Design review: an antibody Fv against a TusA family sulfurtransferase

The target is a sulfurtransferase TusA family protein from Thermoproteota.

Target sequence: MSSDRYSPKVKLDVRGYVCPYPVLMTIKALEGLKPGEVLEVIFDNPPTCENLPPAVKREGHEVISLEDIEPGVWKAMVRKRRL

Starting Fv, numbered sequentially along each chain: VH: QVQLVQSGAEVKKPGSSVKVSCKASGGTFSKYAVGWVRQAPGQGLEWVGSVLPFIDMANYARKFQGRVTITADKSSNIAYMELTSLRFEDTAVYYCARGDRDIGDVISARSLFGMEVWGQGTTVTVSS VL: QSALTQPPSASGSPGQSVTISCTGTYNDVGRYDYVSWYQQHAGKVPKLMIFEDSKRPSGVPDRFSGSKSGNTASLTVSGLQAEDEADYYCSSLIRGTMILVFGGGTKLTVL

The two are predicted to dock like this:
Amino acid sequence: MSSDRYSPKVKLDVRGYVCPYPVLMTIKALEGLKPGEVLEVIFDNPPTCENLPPAVKREGHEVISLEDIEPGVWKAMVRKRRL
Amino acid sequence: QVQLVQSGAEVKKPGSSVKVSCKASGGTFSKYAVGWVRQAPGQGLEWVGSVLPFIDMANYARKFQGRVTITADKSSNIAYMELTSLRFEDTAVYYCARGDRDIGDVISARSLFGMEVWGQGTTVTVSS
Amino acid sequence: QSALTQPPSASGSPGQSVTISCTGTYNDVGRYDYVSWYQQHAGKVPKLMIFEDSKRPSGVPDRFSGSKSGNTASLTVSGLQAEDEADYYCSSLIRGTMILVFGGGTKLTVL
Repeated sequence: MSSDRYSPKVKLDVRGYVCPYPVLMTIKALEGLKPGEVLEVIFDNPPTCENLPPAVKREGHEVISLEDIEPGVWKAMVRKRRL
Repeated sequence: QVQLVQSGAEVKKPGSSVKVSCKASGGTFSKYAVGWVRQAPGQGLEWVGSVLPFIDMANYARKFQGRVTITADKSSNIAYMELTSLRFEDTAVYYCARGDRDIGDVISARSLFGMEVWGQGTTVTVSS
Repeated sequence: QSALTQPPSASGSPGQSVTISCTGTYNDVGRYDYVSWYQQHAGKVPKLMIFEDSKRPSGVPDRFSGSKSGNTASLTVSGLQAEDEADYYCSSLIRGTMILVFGGGTKLTVL
């Protein structure tokens, strides 16, 4: 429902990677987006659920959603900070 | 289908540098990891390094750290591997490889977990 | 002194099955994650046969299968054919890093 309202500009698949790489790759992908654009990130590293939201918020970005999409797999929707 | 076309063979002296290019045709690098793998005569495959062009992230095998630079020019769809301070032991065939395309518009870092498309290889000979 | 250990050789007769092992030498939970297997005929470029432990790329016959149990991945070639004679390499990312490694390779001979 909520993910359908936020069409991502970029979809990033980082499944198979463990800390710190899912978060690092997310931040670097956000650097390439324009203000207000949305990044979708798919990951399967459980600690990233706790680590990704504070890290992207620290950079000024907005976490729109973070959802289980199947057992052990999560999808985060992140909006590039507006200036 | 995507093809990776590499620059031609090189003969180099010890202490010099080589820069090998890898151009994607029928596809792109920007959504995939690009790996560089070498094979010395009669030896196995050895990972040199890789780049994730979309996020401009490069990683290198420890033995090449400080001597190798791997880049991708997203506008020209060409990846490069530059190896400096060449030694006789650097004589090898150097391959570029890219992971398979995921469906649609997904940027896939997972392509490091299986490189489906390989360039033809570039022979680098280090000789005095 | 590869982080992934393979037997240097393997052999079988036509029609038989051969299994090639790939064992990690690192002792942490970040050993390797997904394992891939490459086939290389003499003078040819490597070809991906298995990715993500057990998946086959399009065009790879189903007589090639991959599995992983504990710290060991296996490539099984069933219904062995003469053209399967090649070098086989496993590869994986060292978990917790961005470091890719190849096994030392296994020369498969078809008798």

All structures, and all verdicts on whether a change helps, harms or preserves binding, are computed rather than measured.

1. Heavy-chain V106→Q changes a CDR-H3 residue that rests against K11 on a target strand. If we introduce it, the prediction is roughly steady binding, so the starting design remains the reference, the best design so far. Glutamine keeps the K11 contact and finds no further partner, which suggests that extra length and polarity alone offer little here.

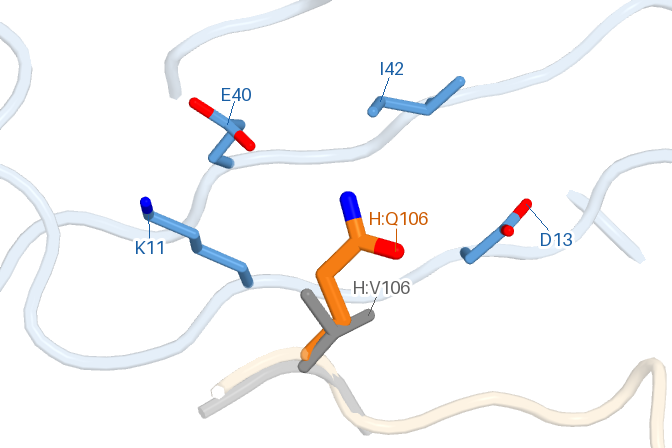
Heavy-chain V106→Q near target K11, D13, E40 and I42, with the old side chain gray, the new one orange and target residues blue. Here and below, any dashes link polar atoms that lie close in one sampled model; only those that persist from model to model count as bonds in the text.

2. Heavy-chain R110→W replaces a CDR-H3 arginine that lies against target D13 and R15, forming a salt bridge with D13 despite the like charge of R15. For this variant, the interface is predicted to bind far worse. Tryptophan touches both residues and hydrogen-bonds to D13, but the salt bridge is gone, and heavy-chain F54 leaves target A29. A rigid, neutral ring probably suits this charged patch less than a flexible cation does.

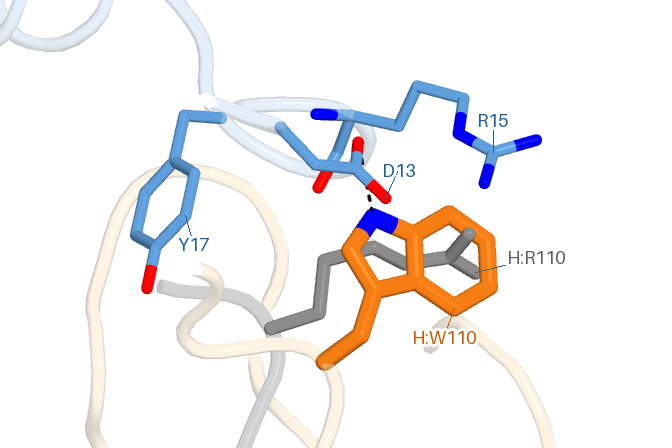
Heavy-chain R110→W near target D13, R15 and Y17.

3. Heavy-chain F113→Y adds a hydroxyl to a CDR-H3 ring that sits against G16 and Y17 in a target loop. The modelled interface after this change is plausibly less stable. Tyrosine only grazes target R15 and G16 and loses Y17. There may be no comfortable place for the hydroxyl, forcing the ring away from the loop.

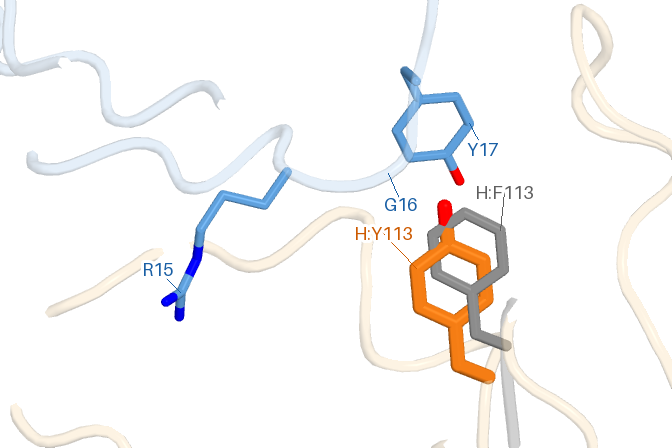
Heavy-chain F113→Y near target R15, G16 and Y17.

4. Heavy-chain V106→Y puts an aromatic ring where valine touches only target K11. The model says it strengthens the interface, and this variant becomes the reference. Tyrosine spreads across target K11, L12, D13, E40 and I42 and hydrogen-bonds to E40. Elsewhere, heavy-chain M57 gains target M25 while heavy-chain F54 loses target A29. The likely benefit is coverage of a strand surface that valine is too small to reach.

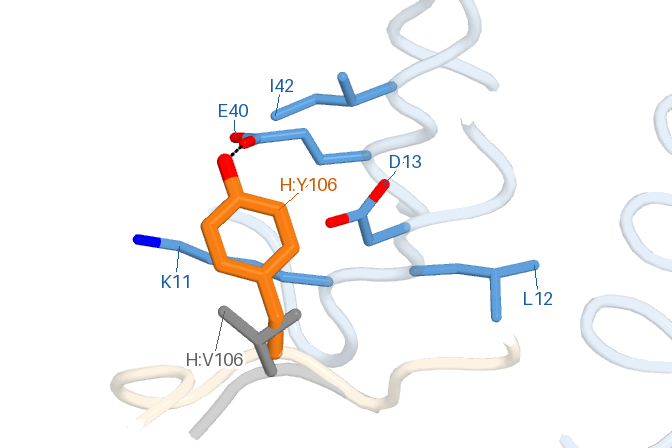
Heavy-chain V106→Y near target K11, L12, D13, E40 and I42.

5. Heavy-chain I55→D alters a CDR-H2 residue nestled against M25, K28 and A29 on a target helix. It is predicted to weaken binding. Aspartate makes no lasting contact, even with the lysine, and neighboring heavy-chain M57 loses target L24 and M25. Heavy-chain F54 moves from target V10 to L12 and M25. This largely nonpolar patch seems to need a hydrophobic partner, which a short, charged side chain cannot supply.

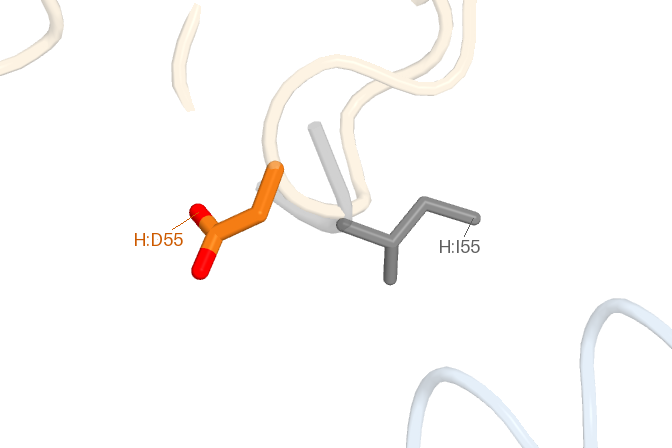
Heavy-chain I55→D, with the old binder laid onto the new pose and no target residue near enough to be drawn.

6. Light-chain Y34→E changes a CDR-L1 tyrosine that leans on target G16. If we introduce it, we expect looser binding. Glutamate has no stable target contact, and a new hydrogen bond from heavy-chain R110 to the backbone of target R15 does not make up the difference. Negative charge may be unwelcome with target D44 in the vicinity, although no direct repulsive contact appears.

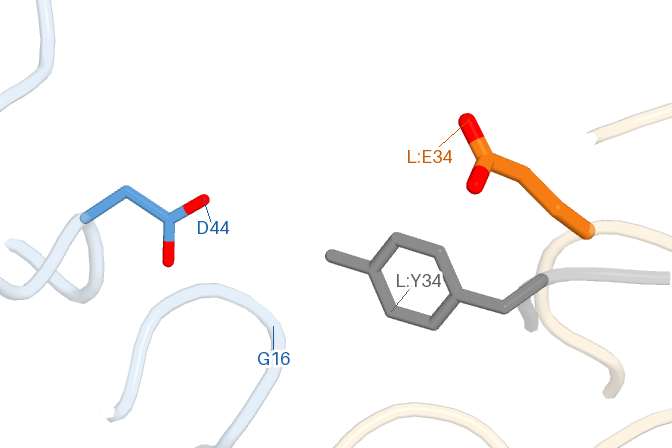
Light-chain Y34→E near target G16 and D44.

7. Heavy-chain Y106→D replaces the ring that covers target K11, L12, D13, E40 and I42. For this variant, the computed interface binds far worse. Aspartate retains only K11, and adjacent heavy-chain D105 loses its salt bridge to that lysine. Valine and glutamine also touch only K11, so the severity may reflect charge as well as lost coverage: the new carboxylate sits among target D13, target E40 and heavy-chain D105.

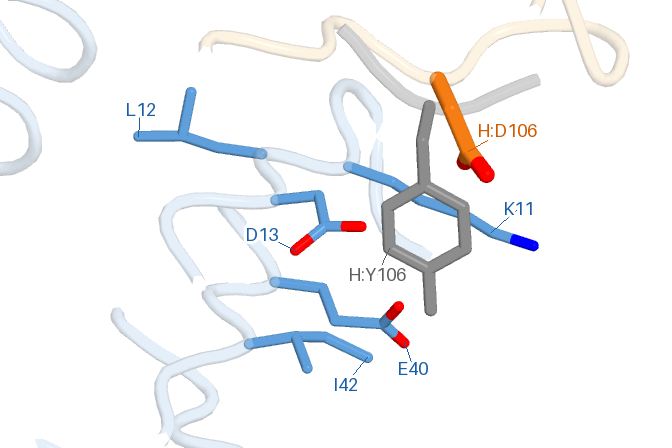
Heavy-chain Y106→D near target K11, L12, D13, E40 and I42.

8. Heavy-chain N59→I changes a CDR-H2 residue with no persistent target contact. The predicted interface afterward is plausibly less stable. Isoleucine does not engage the target either, and the contacts leave the loss unexplained.

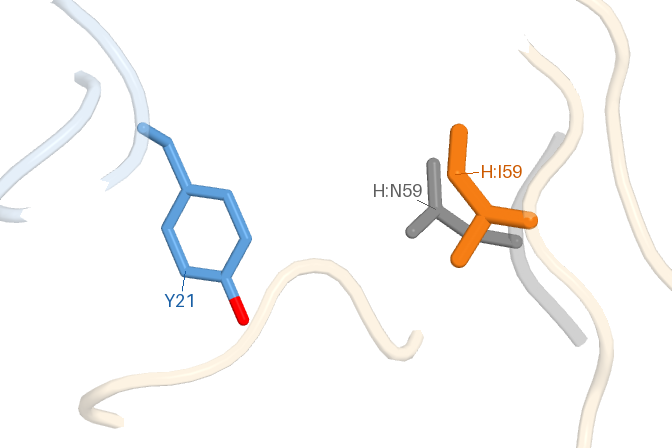
Heavy-chain N59→I near target Y21.

9. Light-chain Y34→R puts a positive charge in place of the tyrosine resting on target G16. The model says it leaves the interface essentially intact, and the reference keeps tyrosine. Arginine just brushes G16. Since this weaker contact is tolerated, the penalty for glutamate in trial 6 plausibly owes more to its charge than to the missing ring.

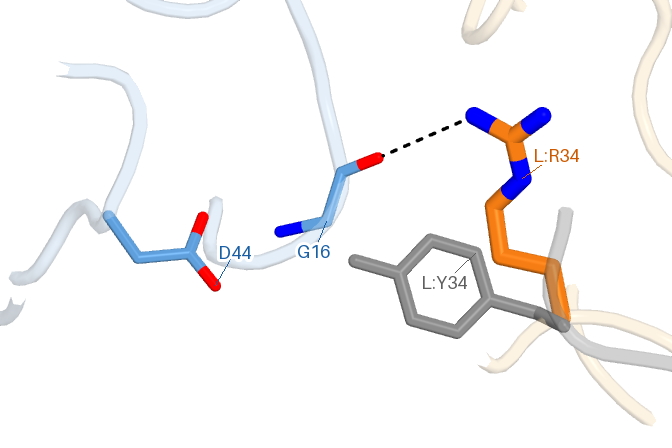
Light-chain Y34→R near target G16 and D44.

10. Heavy-chain I55→Y enlarges the side chain that meets target M25, K28 and A29. It is predicted to weaken binding. Tyrosine keeps M25 and K28 and trades A29 for L12, but heavy-chain M57 loses target L24 and M25, and heavy-chain A109 loses its backbone hydrogen bond with target D13. The ring seems to unsettle the surrounding fit. Together with the aspartate result, this suggests a site for a medium-sized aliphatic residue.

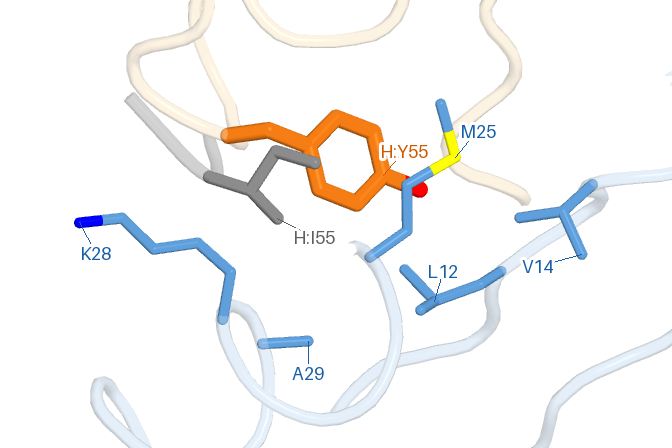
Heavy-chain I55→Y near target L12, V14, M25, K28 and A29.

11. Heavy-chain Y106→F removes the hydroxyl from the tyrosine that covers the target strands and hydrogen-bonds to E40. If we introduce it, we expect about the same binding, and tyrosine stays in the reference. Phenylalanine gives up E40 but still lies on target K11, L12, D13 and I42. The ring therefore appears to supply most of the gain in trial 4, with the hydrogen bond dispensable.

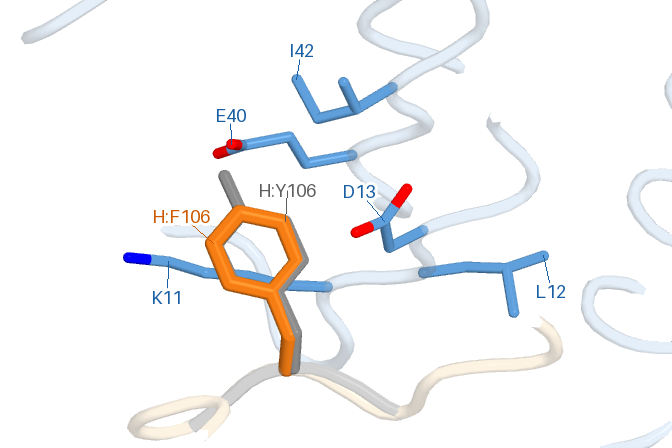
Heavy-chain Y106→F near target K11, L12, D13, E40 and I42.

12. Light-chain L93→G removes a CDR-L3 side chain that only skims target G16 in the current reference. For this variant, the modelled interface binds much as before, so the change is not kept. Glycine makes no lasting contact, but light-chain G96 gains backbone hydrogen bonds with target G16 and V18. Meanwhile, heavy-chain R110 comes away from target D13 and heavy-chain F113 from target G16. These gains and losses may cancel.

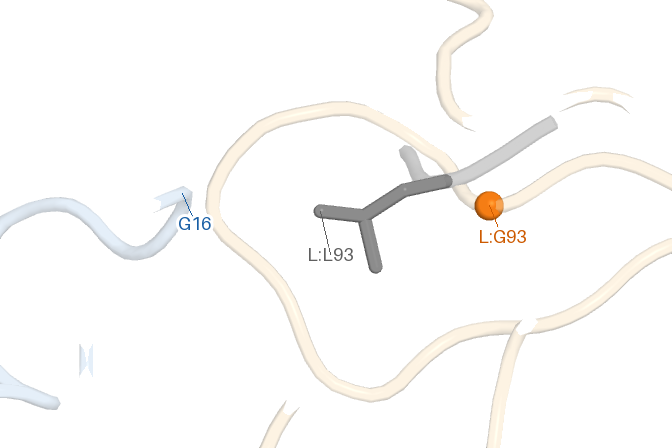
Light-chain L93→G near target G16.

13. Light-chain M98→R replaces a CDR-L3 methionine that touches target Y17, Y21 and M25, where the loop meets the helix. The computed interface after this change is plausibly less stable. Arginine holds only Y21. This aromatic and hydrophobic surface offers no acidic partner, so it probably accommodates methionine more readily than a charged group.

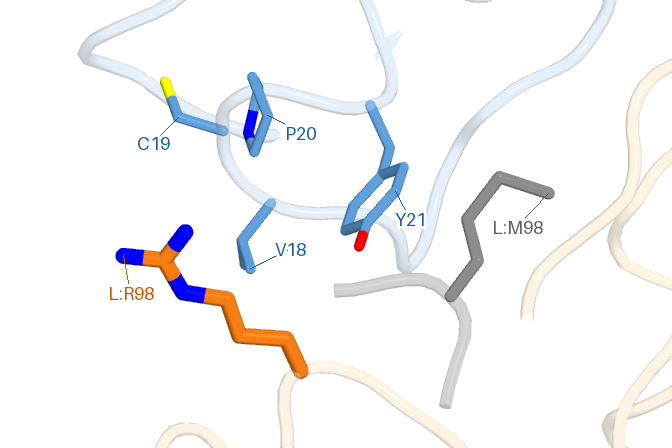
Light-chain M98→R near target V18, C19, P20 and Y21, with the old binder laid onto the new pose.

14. Light-chain R95→I changes a CDR-L3 arginine that has no consistent target contact in the reference. The model says it leaves the interface about as it is, and arginine is retained. Isoleucine also stays clear of the target, so neither side chain seems to contribute much in this pose.

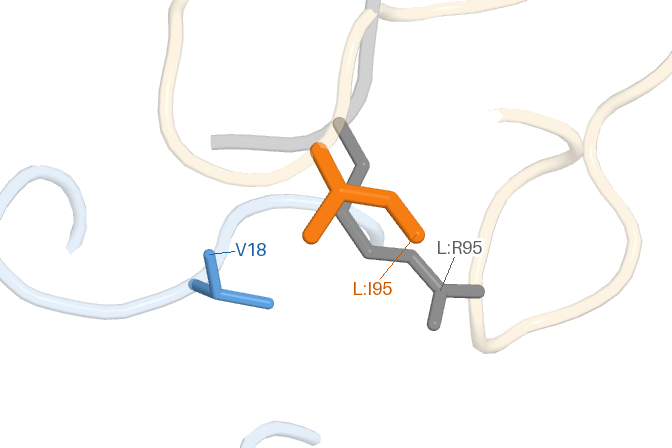
Light-chain R95→I near target V18.

15. Heavy-chain R110→Y replaces the arginine that lies against target D13 and R15, now without a steady salt bridge. It is predicted to weaken binding. Tyrosine keeps only R15, while adjacent heavy-chain A109 loses its hydrogen bond to target Y17 and its contact with M25. As with tryptophan, removing the like charge beside R15 brings no net benefit. Arginine's flexibility and its positive charge near D13 may both matter.

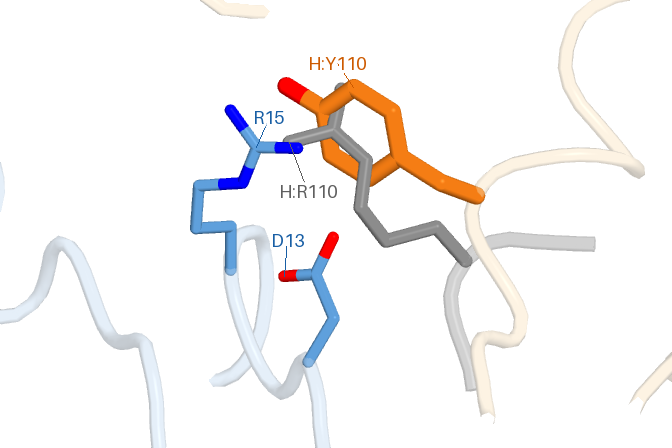
Heavy-chain R110→Y near target D13 and R15.

16. Heavy-chain A109→M lengthens a CDR-H3 residue that touches target Y17 and M25 and uses its backbone to hydrogen-bond with D13 and Y17. If we introduce it, the prediction is tighter binding, and this variant becomes the reference. The pose shifts, and methionine keeps only the packing against Y17. Heavy-chain S108 now meets target D13, light-chain R95 forms a salt bridge with target D44, and light-chain G96 makes a backbone hydrogen bond with target G16. Heavy-chain M57, R110 and F113 release target L24, D13 and G16, respectively. The gain probably comes from this reseating, which draws CDR-L3 onto the target, more than from methionine's own contacts.

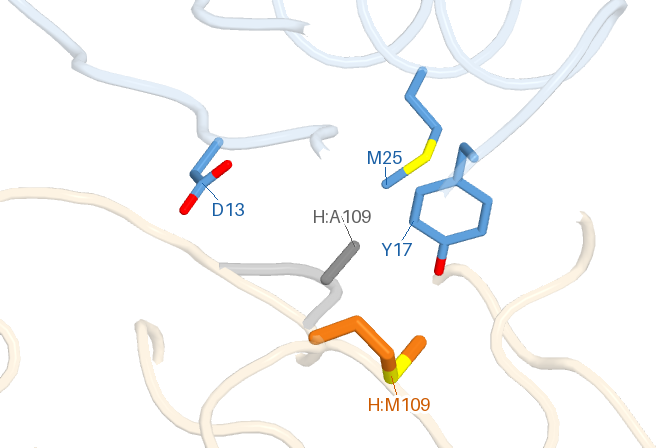
Heavy-chain A109→M near target D13, Y17 and M25.

17. Heavy-chain I107→V shortens a CDR-H3 residue that rests on target L12 and pairs its backbone with K11 and D13. For this variant, the interface is predicted to bind about the same, and the reference keeps isoleucine. Valine preserves all of these interactions. Both residues are branched and suit an extended chain, so the backbone pairing likely matters more than the extra carbon.

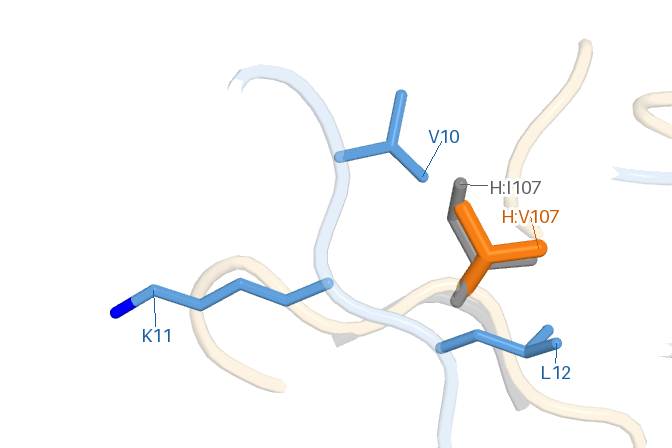
Heavy-chain I107→V near target V10, K11 and L12.

The best design overall carries heavy-chain V106→Y and A109→M. It is predicted to bind far better than the starting Fv, with a confidently modelled interface.

Final Fv: VH: QVQLVQSGAEVKKPGSSVKVSCKASGGTFSKYAVGWVRQAPGQGLEWVGSVLPFIDMANYARKFQGRVTITADKSSNIAYMELTSLRFEDTAVYYCARGDRDIGDYISMRSLFGMEVWGQGTTVTVSS VL: QSALTQPPSASGSPGQSVTISCTGTYNDVGRYDYVSWYQQHAGKVPKLMIFEDSKRPSGVPDRFSGSKSGNTASLTVSGLQAEDEADYYCSSLIRGTMILVFGGGTKLTVL

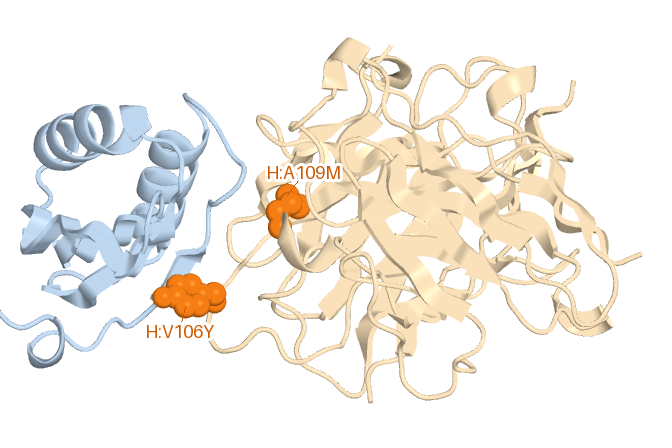
The whole final complex, with the target pale blue, the binder pale orange and side chains that differ from the start shown as orange spheres.

The predictions favor a binder whose CDR-H3 runs along the target strand from K11 to D13. Heavy-chain position 107 supplies the backbone pairing and accepts isoleucine or valine, while heavy-chain D105 forms a salt bridge with target K11. Heavy-chain position 106 does best with tyrosine or phenylalanine, reaching across to target I42. Methionine is preferred to alanine at heavy-chain position 109, against target Y17, apparently through its effect on the pose.

Around this core, the predictions favor isoleucine at heavy-chain position 55 against the target helix, arginine at heavy-chain 110 beside target R15, and methionine at light-chain 98 against the target loop. In the final pose, light-chain G96 pairs its backbone with target G16 and V18, and light-chain R95 reaches target D44. That arginine appears replaceable before the pose shifts, but is untested afterward.

The changes to avoid, by these predictions, are acidic residues at heavy-chain 55 and 106 and light-chain 34, large aromatics at heavy-chain 55 and 110, and arginine at light-chain 98. Heavy-chain F113→Y and N59→I are also disfavored, the latter for no visible reason.